Shaping a minibinder against an ABC transporter ATPase

The surface this binder covers is a patchwork of helices, strands and loops, with hydrophobic and aromatic side chains lying among charged ones. It belongs to an ABC transporter ATPase from Sphingobacteriaceae, and the sequence may be just one domain of that protein. Every structure and every change in binding described here comes from computation, not experiment.

Target: MNRVWVYQADRFLTDNEVEEINSALVSFVSSWTAHGSALAGRGQVRDKLFLILEVDEKQAGVTGCSIDKSVHFLKGLGQQFGVDFFDRMKVSFRNDAGEISLVSRGKFEELVKSEQIMADTIVFNNLVQNSEQLEKEWEIPFRESWHSKVF

Starting binder: NIDRAFEAMLEETEGLDYEQQEGFLGFFASYLEEELKKAAGTDPALARKIERYLRETRRMMRRVARAIANR

The 71-residue binder meets the target through its first two helices, the loop between them and its last residue. Each variant is made from the running best and ranked against it by predicted binding. Mutations are always in the binder.

We begin with E35K, in the second helix, where Glu35 sits near the target's like-charged Glu109. The variant ranks far better and becomes the running best. Lys35 forms a salt bridge to Glu109, which the binder's Lys38 gives up. Turning repulsion into attraction probably explains the gain, despite the target's Lys113 nearby.

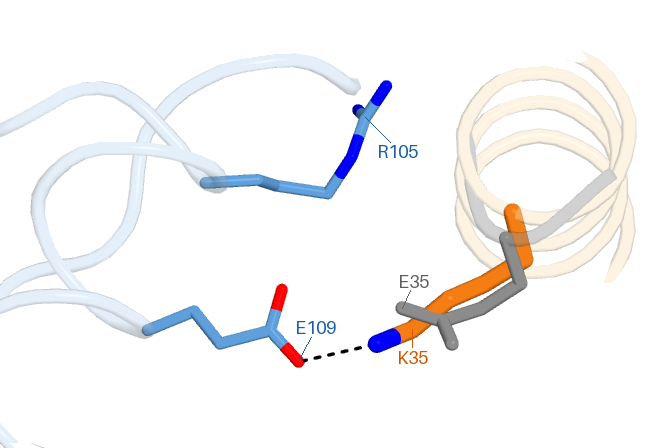
E35K beside the target's Arg105 and Glu109, with the old side chain gray, the new one orange and target residues blue. These views use one predicted model apiece and draw its polar contacts as dashes; the text goes by what most predictions agree on, which may be fewer bonds.

F24K/K35S changes that lysine along with Phe24, which rests against the target's Leu127 and Trp146. It ranks far worse, and the binder cannot be placed reliably. A charge in a greasy patch and a lost salt bridge are both plausible costs.

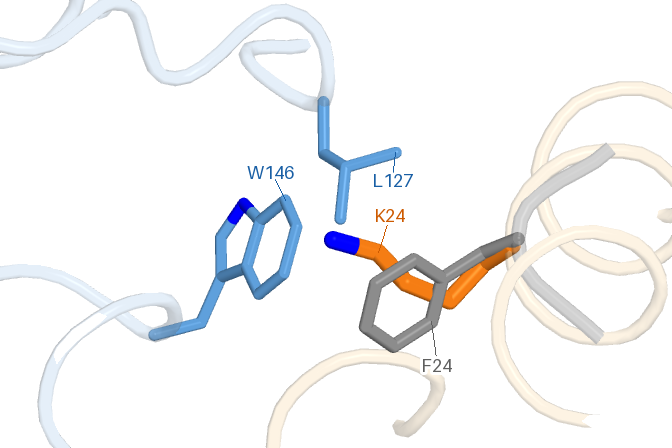
F24K, laid onto the earlier design's pose, with the target's Leu127 and Trp146.

F27S/Y31Q replaces two aromatics of the second helix. Phe27 nestles among the target's Arg88, Val91, Arg105, Trp146 and Phe151, while Tyr31 touches Val150 and Phe151 and hydrogen-bonds to the Val150 backbone. The pair ranks far worse. No dependable binding arrangement emerges, perhaps because smaller polar side chains leave this surface uncovered.

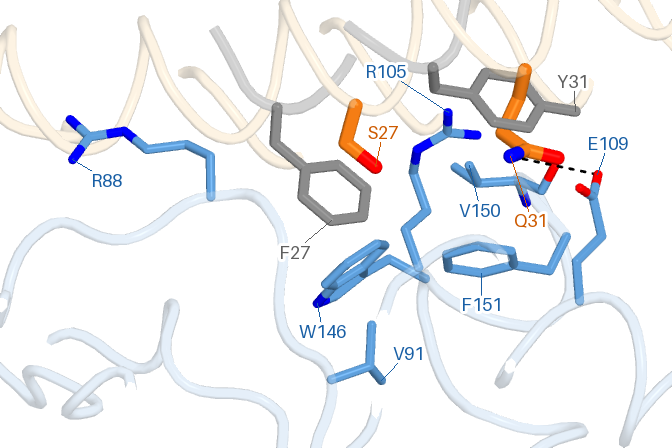
F27S/Y31Q among target residues including Val91, Arg105, Trp146, Val150 and Phe151.

In the first helix, R4L/A8V alters Arg4, which only grazes the target's Lys149, and Ala8, which lies against it. This variant ranks far worse. Both new residues contact Lys149 and Val8 reaches Trp146, but the binder's Glu11 loses its salt bridge to Lys149. The contacts do not readily explain so large a drop.

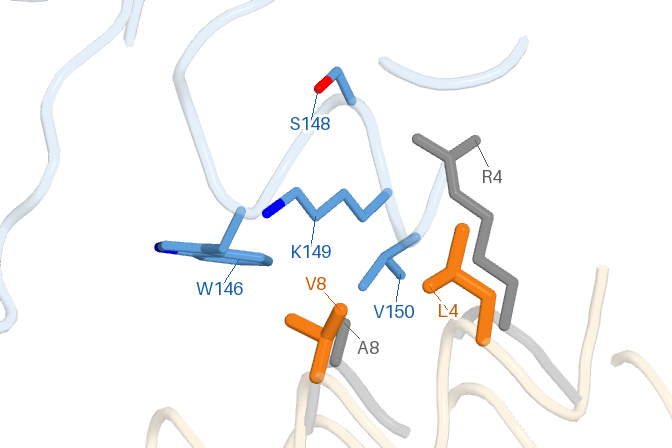
R4L/A8V with the target's Trp146, Ser148, Lys149 and Val150.

Y31V changes only the tyrosine that meets the target's Val150 and Phe151. The result ranks worse. Val31 touches Arg105 and Val150, but the backbone hydrogen bond and the Phe151 contact are gone, as is the Glu11 salt bridge. Valine probably lacks the reach this position needs, and it has no hydroxyl.

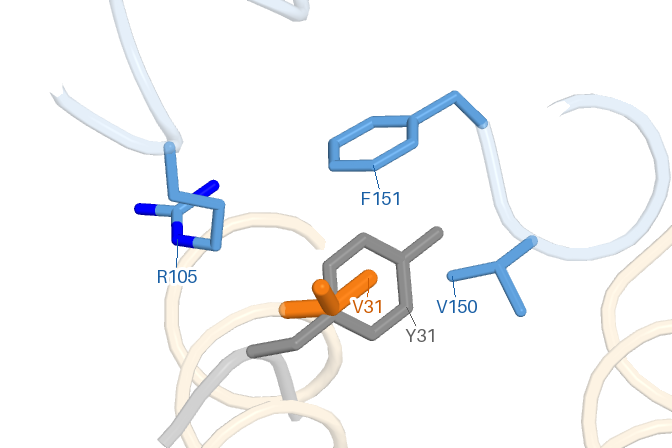
Y31V with the target's Arg105, Val150 and Phe151.

Next comes L16Y/S30E. Leu16, in the connecting loop, leans on the target's Leu127 and Gln129, and Ser30 brushes Met89 and Arg105. With both changed, the design ranks far worse and its placement is uncertain. Either larger side chain might crowd the interface.

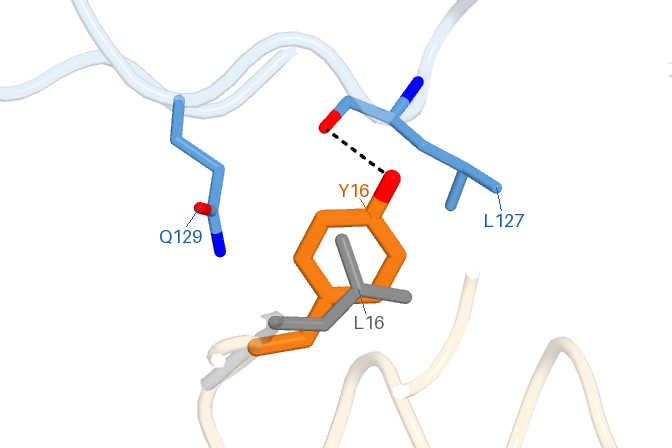
L16Y with the target's Leu127 and Gln129.

R4Q/R71Y works at the two ends of the chain. Arg4 skims the target's Lys149, while Arg71 touches Gly64, hydrogen-bonds to its backbone and pairs with Asp68. The variant ranks about the same, so the running best stays. Gln4 remains marginal, and Tyr71 lies against Gly64 and Asp68 without the polar bonds. Those bonds may matter little, or small packing gains at binder positions 17, 19 and 20 may offset them.

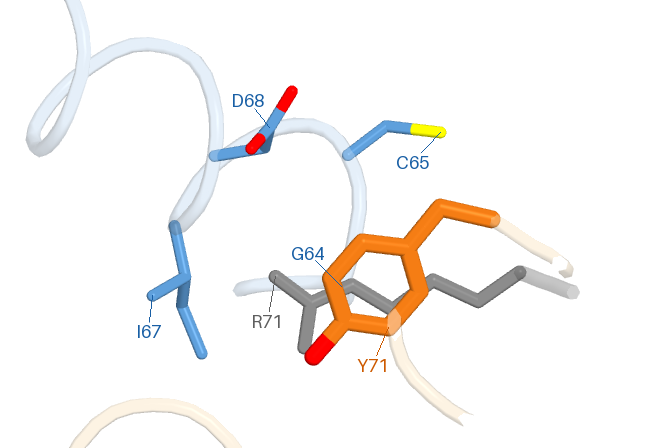
R71Y with the target's Gly64, Cys65, Ile67 and Asp68.

K35T/K38L replaces Lys35, the partner of the target's Glu109, and Lys38, which now has no lasting contact. It ranks far worse, with no trustworthy model of the complex. Losing both positive charges near Glu109 is a likely cause, though the mutations cannot be separated.

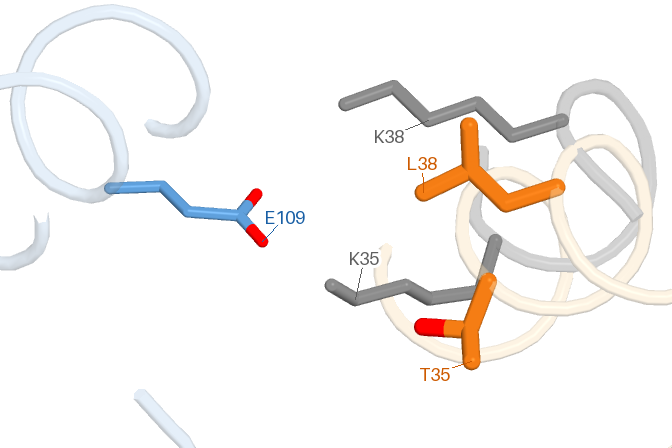
K35T/K38L with the target's Glu109.

In E11V/Y31F, the old residues are Glu11, paired with the target's Lys149, and Tyr31, bonded to the Val150 backbone. This combination ranks worse. Val11 makes no steady contact, and Phe31 keeps Val150 but loses the hydrogen bond and Phe151. The parallel with Y31V suggests that the hydroxyl matters, although both variants also lose the Glu11 salt bridge.

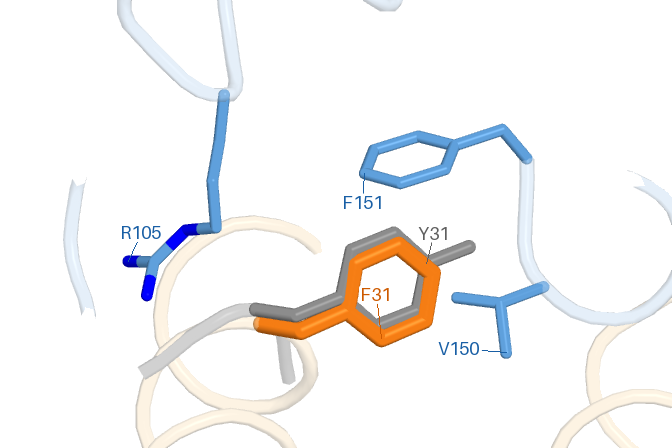
Y31F with the target's Arg105, Val150 and Phe151.

L16F/F27M exchanges hydrophobic residues for others, at Leu16 beside the target's Leu127 and Gln129 and at Phe27 in its pocket by Val91 and Trp146. The design ranks far worse, and where it sits is unresolved. Shape may matter as much as hydrophobicity at one or both sites.

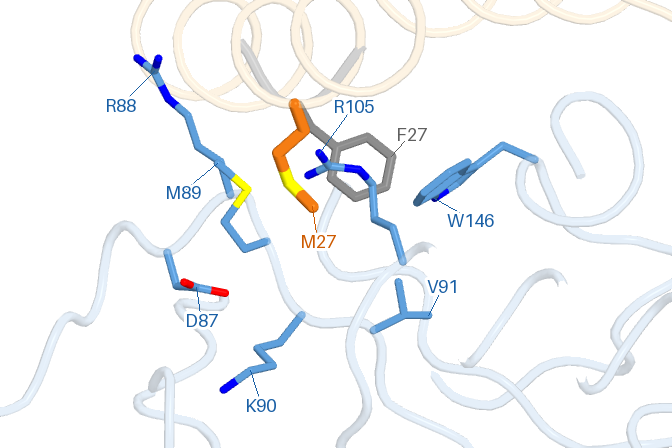
F27M, laid onto the earlier design's pose, with target residues including Arg88, Val91, Arg105 and Trp146.

E12R/R71M changes Glu12, which touches the target's Trp146, and Arg71, which holds Gly64 and Asp68. Again the variant ranks far worse and yields no reliable placement. Since Arg71 was replaced earlier without a net cost, suspicion leans toward Arg12, a positive charge near the target's Lys149, but methionine is not cleared.

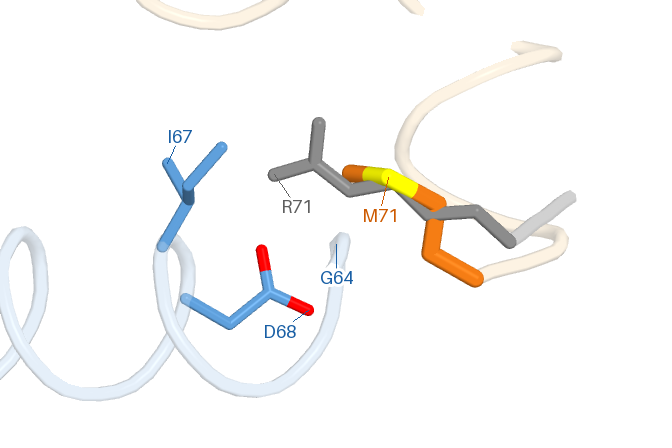
R71M with the target's Gly64, Ile67 and Asp68.

E19H/Q20A sits at the start of the second helix. Glu19 touches the target's Ile67 and lies near the like-charged Asp68, while Gln20 hydrogen-bonds to Gln129 and the Val128 backbone. The variant ranks far better, and both mutations enter the running best. His19 rests on Ile67 and Val71 and hydrogen-bonds to Asp68, whereas Ala20 has no steady contact. The binder's Asp17 gains Ile67 but loses its salt bridge to Arg3. Relief of repulsion at Asp68 is a plausible reason for the gain, though neither mutation is tested alone.

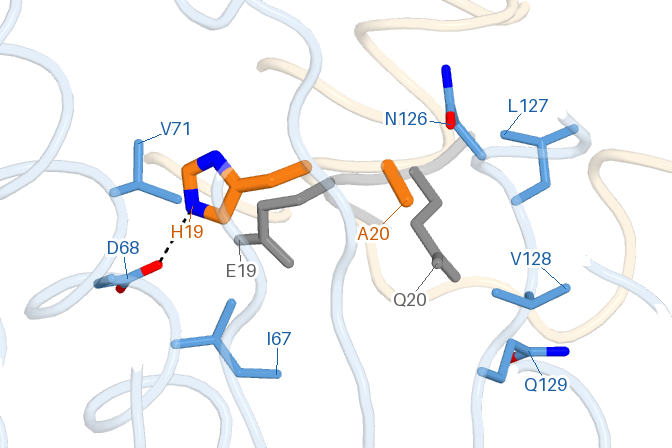
E19H/Q20A with target residues including Ile67, Asp68, Val71, Val128 and Gln129.

F27L is a single change to the ring enclosed by the target's Arg88, Val91, Arg105, Trp146 and Phe151. Even by itself, it ranks far worse. Leu27 packs only against Trp146, with a backbone hydrogen bond to Arg105, and the binder's Tyr31 slips off Arg105 and Phe151. The pocket seems to need a broad, flat ring, which also fits the serine and methionine variants.

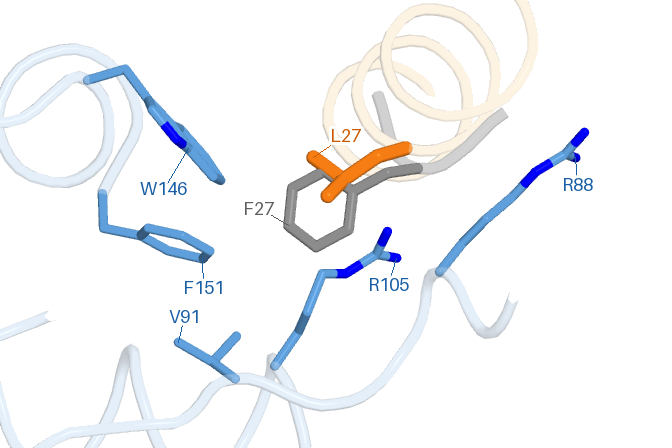
F27L with the target's Arg88, Val91, Arg105, Trp146 and Phe151.

G23H/S30G enlarges Gly23, which hardly reaches the target's Arg88, and trims Ser30, by now hydrogen-bonded to Arg105. This design ranks better and takes over as the running best. His23 lies against Phe86 and hydrogen-bonds to the Asp87 backbone, while Gly30 bonds to Arg105 through its own backbone. The new grip on this target loop may account for the gain, though Gly30 could contribute. The Glu11 salt bridge disappears, so it is apparently dispensable here.

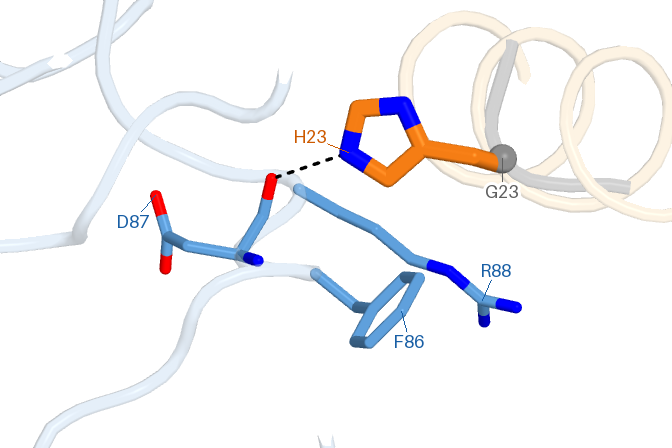
G23H with the target's Phe86, Asp87 and Arg88.

L16F/F24Y changes two residues that share the target's Leu127, with Leu16 also touching Gln129 and Phe24 touching Trp146. The pair ranks far worse. Both new rings keep those partners, and the binder's Glu12 and Asp17 gain salt bridges, but its Arg4 and Ala5 lose Lys149 and Val150. Extra bulk may nudge the first helix away, though the contacts explain the drop poorly.

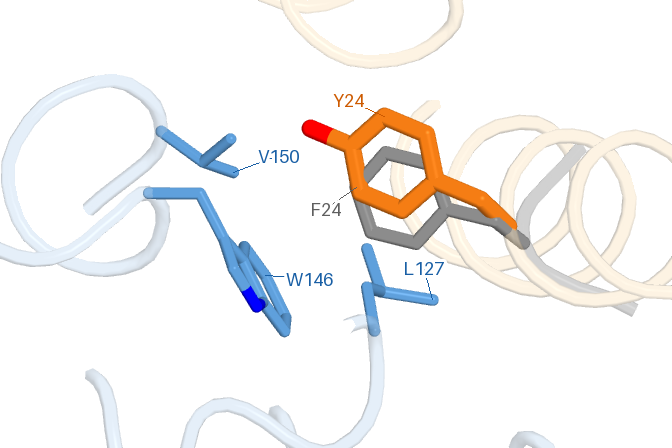
F24Y with the target's Leu127, Trp146 and Val150.

H19M/G26W replaces His19, which meets the target's Ile67, Val71 and Asp68, and Gly26, which lightly touches Arg88. It ranks far worse. Trp26 settles against Arg88, but Met19 only brushes Ile67 and Val71 and has no hydrogen bond to Asp68. That loss, crowding by tryptophan, or both may be responsible.

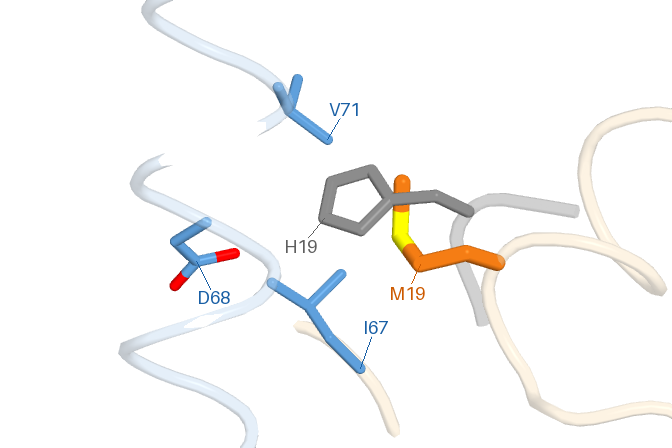
H19M with the target's Ile67, Asp68 and Val71.

The best design overall carries E19H/Q20A/G23H/S30G/E35K. It ranks far better than the start in predicted binding, and its interface is modelled with confidence.

Final binder: NIDRAFEAMLEETEGLDYHAQEHFLGFFAGYLEEKLKKAAGTDPALARKIERYLRETRRMMRRVARAIANR

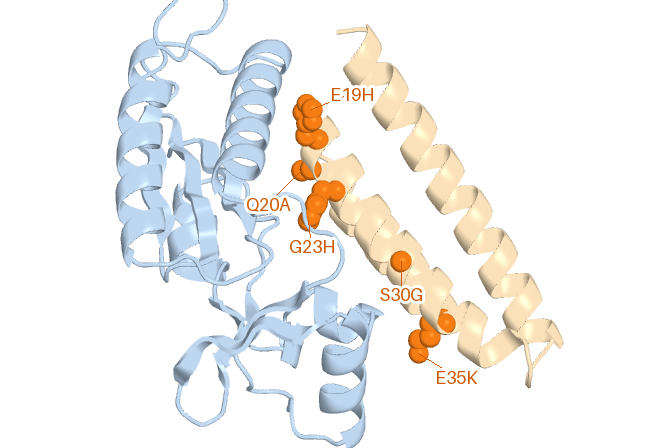
The final complex, with the target pale blue, the binder pale orange and side chains that differ from the start as orange spheres.

For this target, the predictions favor an aromatic core on the binder's second helix. Phe27 fills the pocket by the target's Val91, Trp146 and Phe151, Tyr31 offers a ring and hydroxyl to Val150, and Phe24 joins the loop's Leu16 over Leu127. Around that core, they favor a positive side chain at binder position 35 facing Glu109, and rings that can hydrogen-bond at positions 19 and 23, facing Asp68 and the Phe86 loop. The histidines arrive alongside small residues at positions 20 and 30 and share the credit with them. The binder's Glu34 pairs with Arg105, but is never varied.

The predictions disfavor acidic side chains opposite the target's Glu109 and probably Asp68, a smaller or non-aromatic residue at binder position 27, and giving up Tyr31. Added bulk at positions 8, 16, 24, 26 and 30 appears only in double mutants that rank far worse, so it calls for caution even where it adds contacts.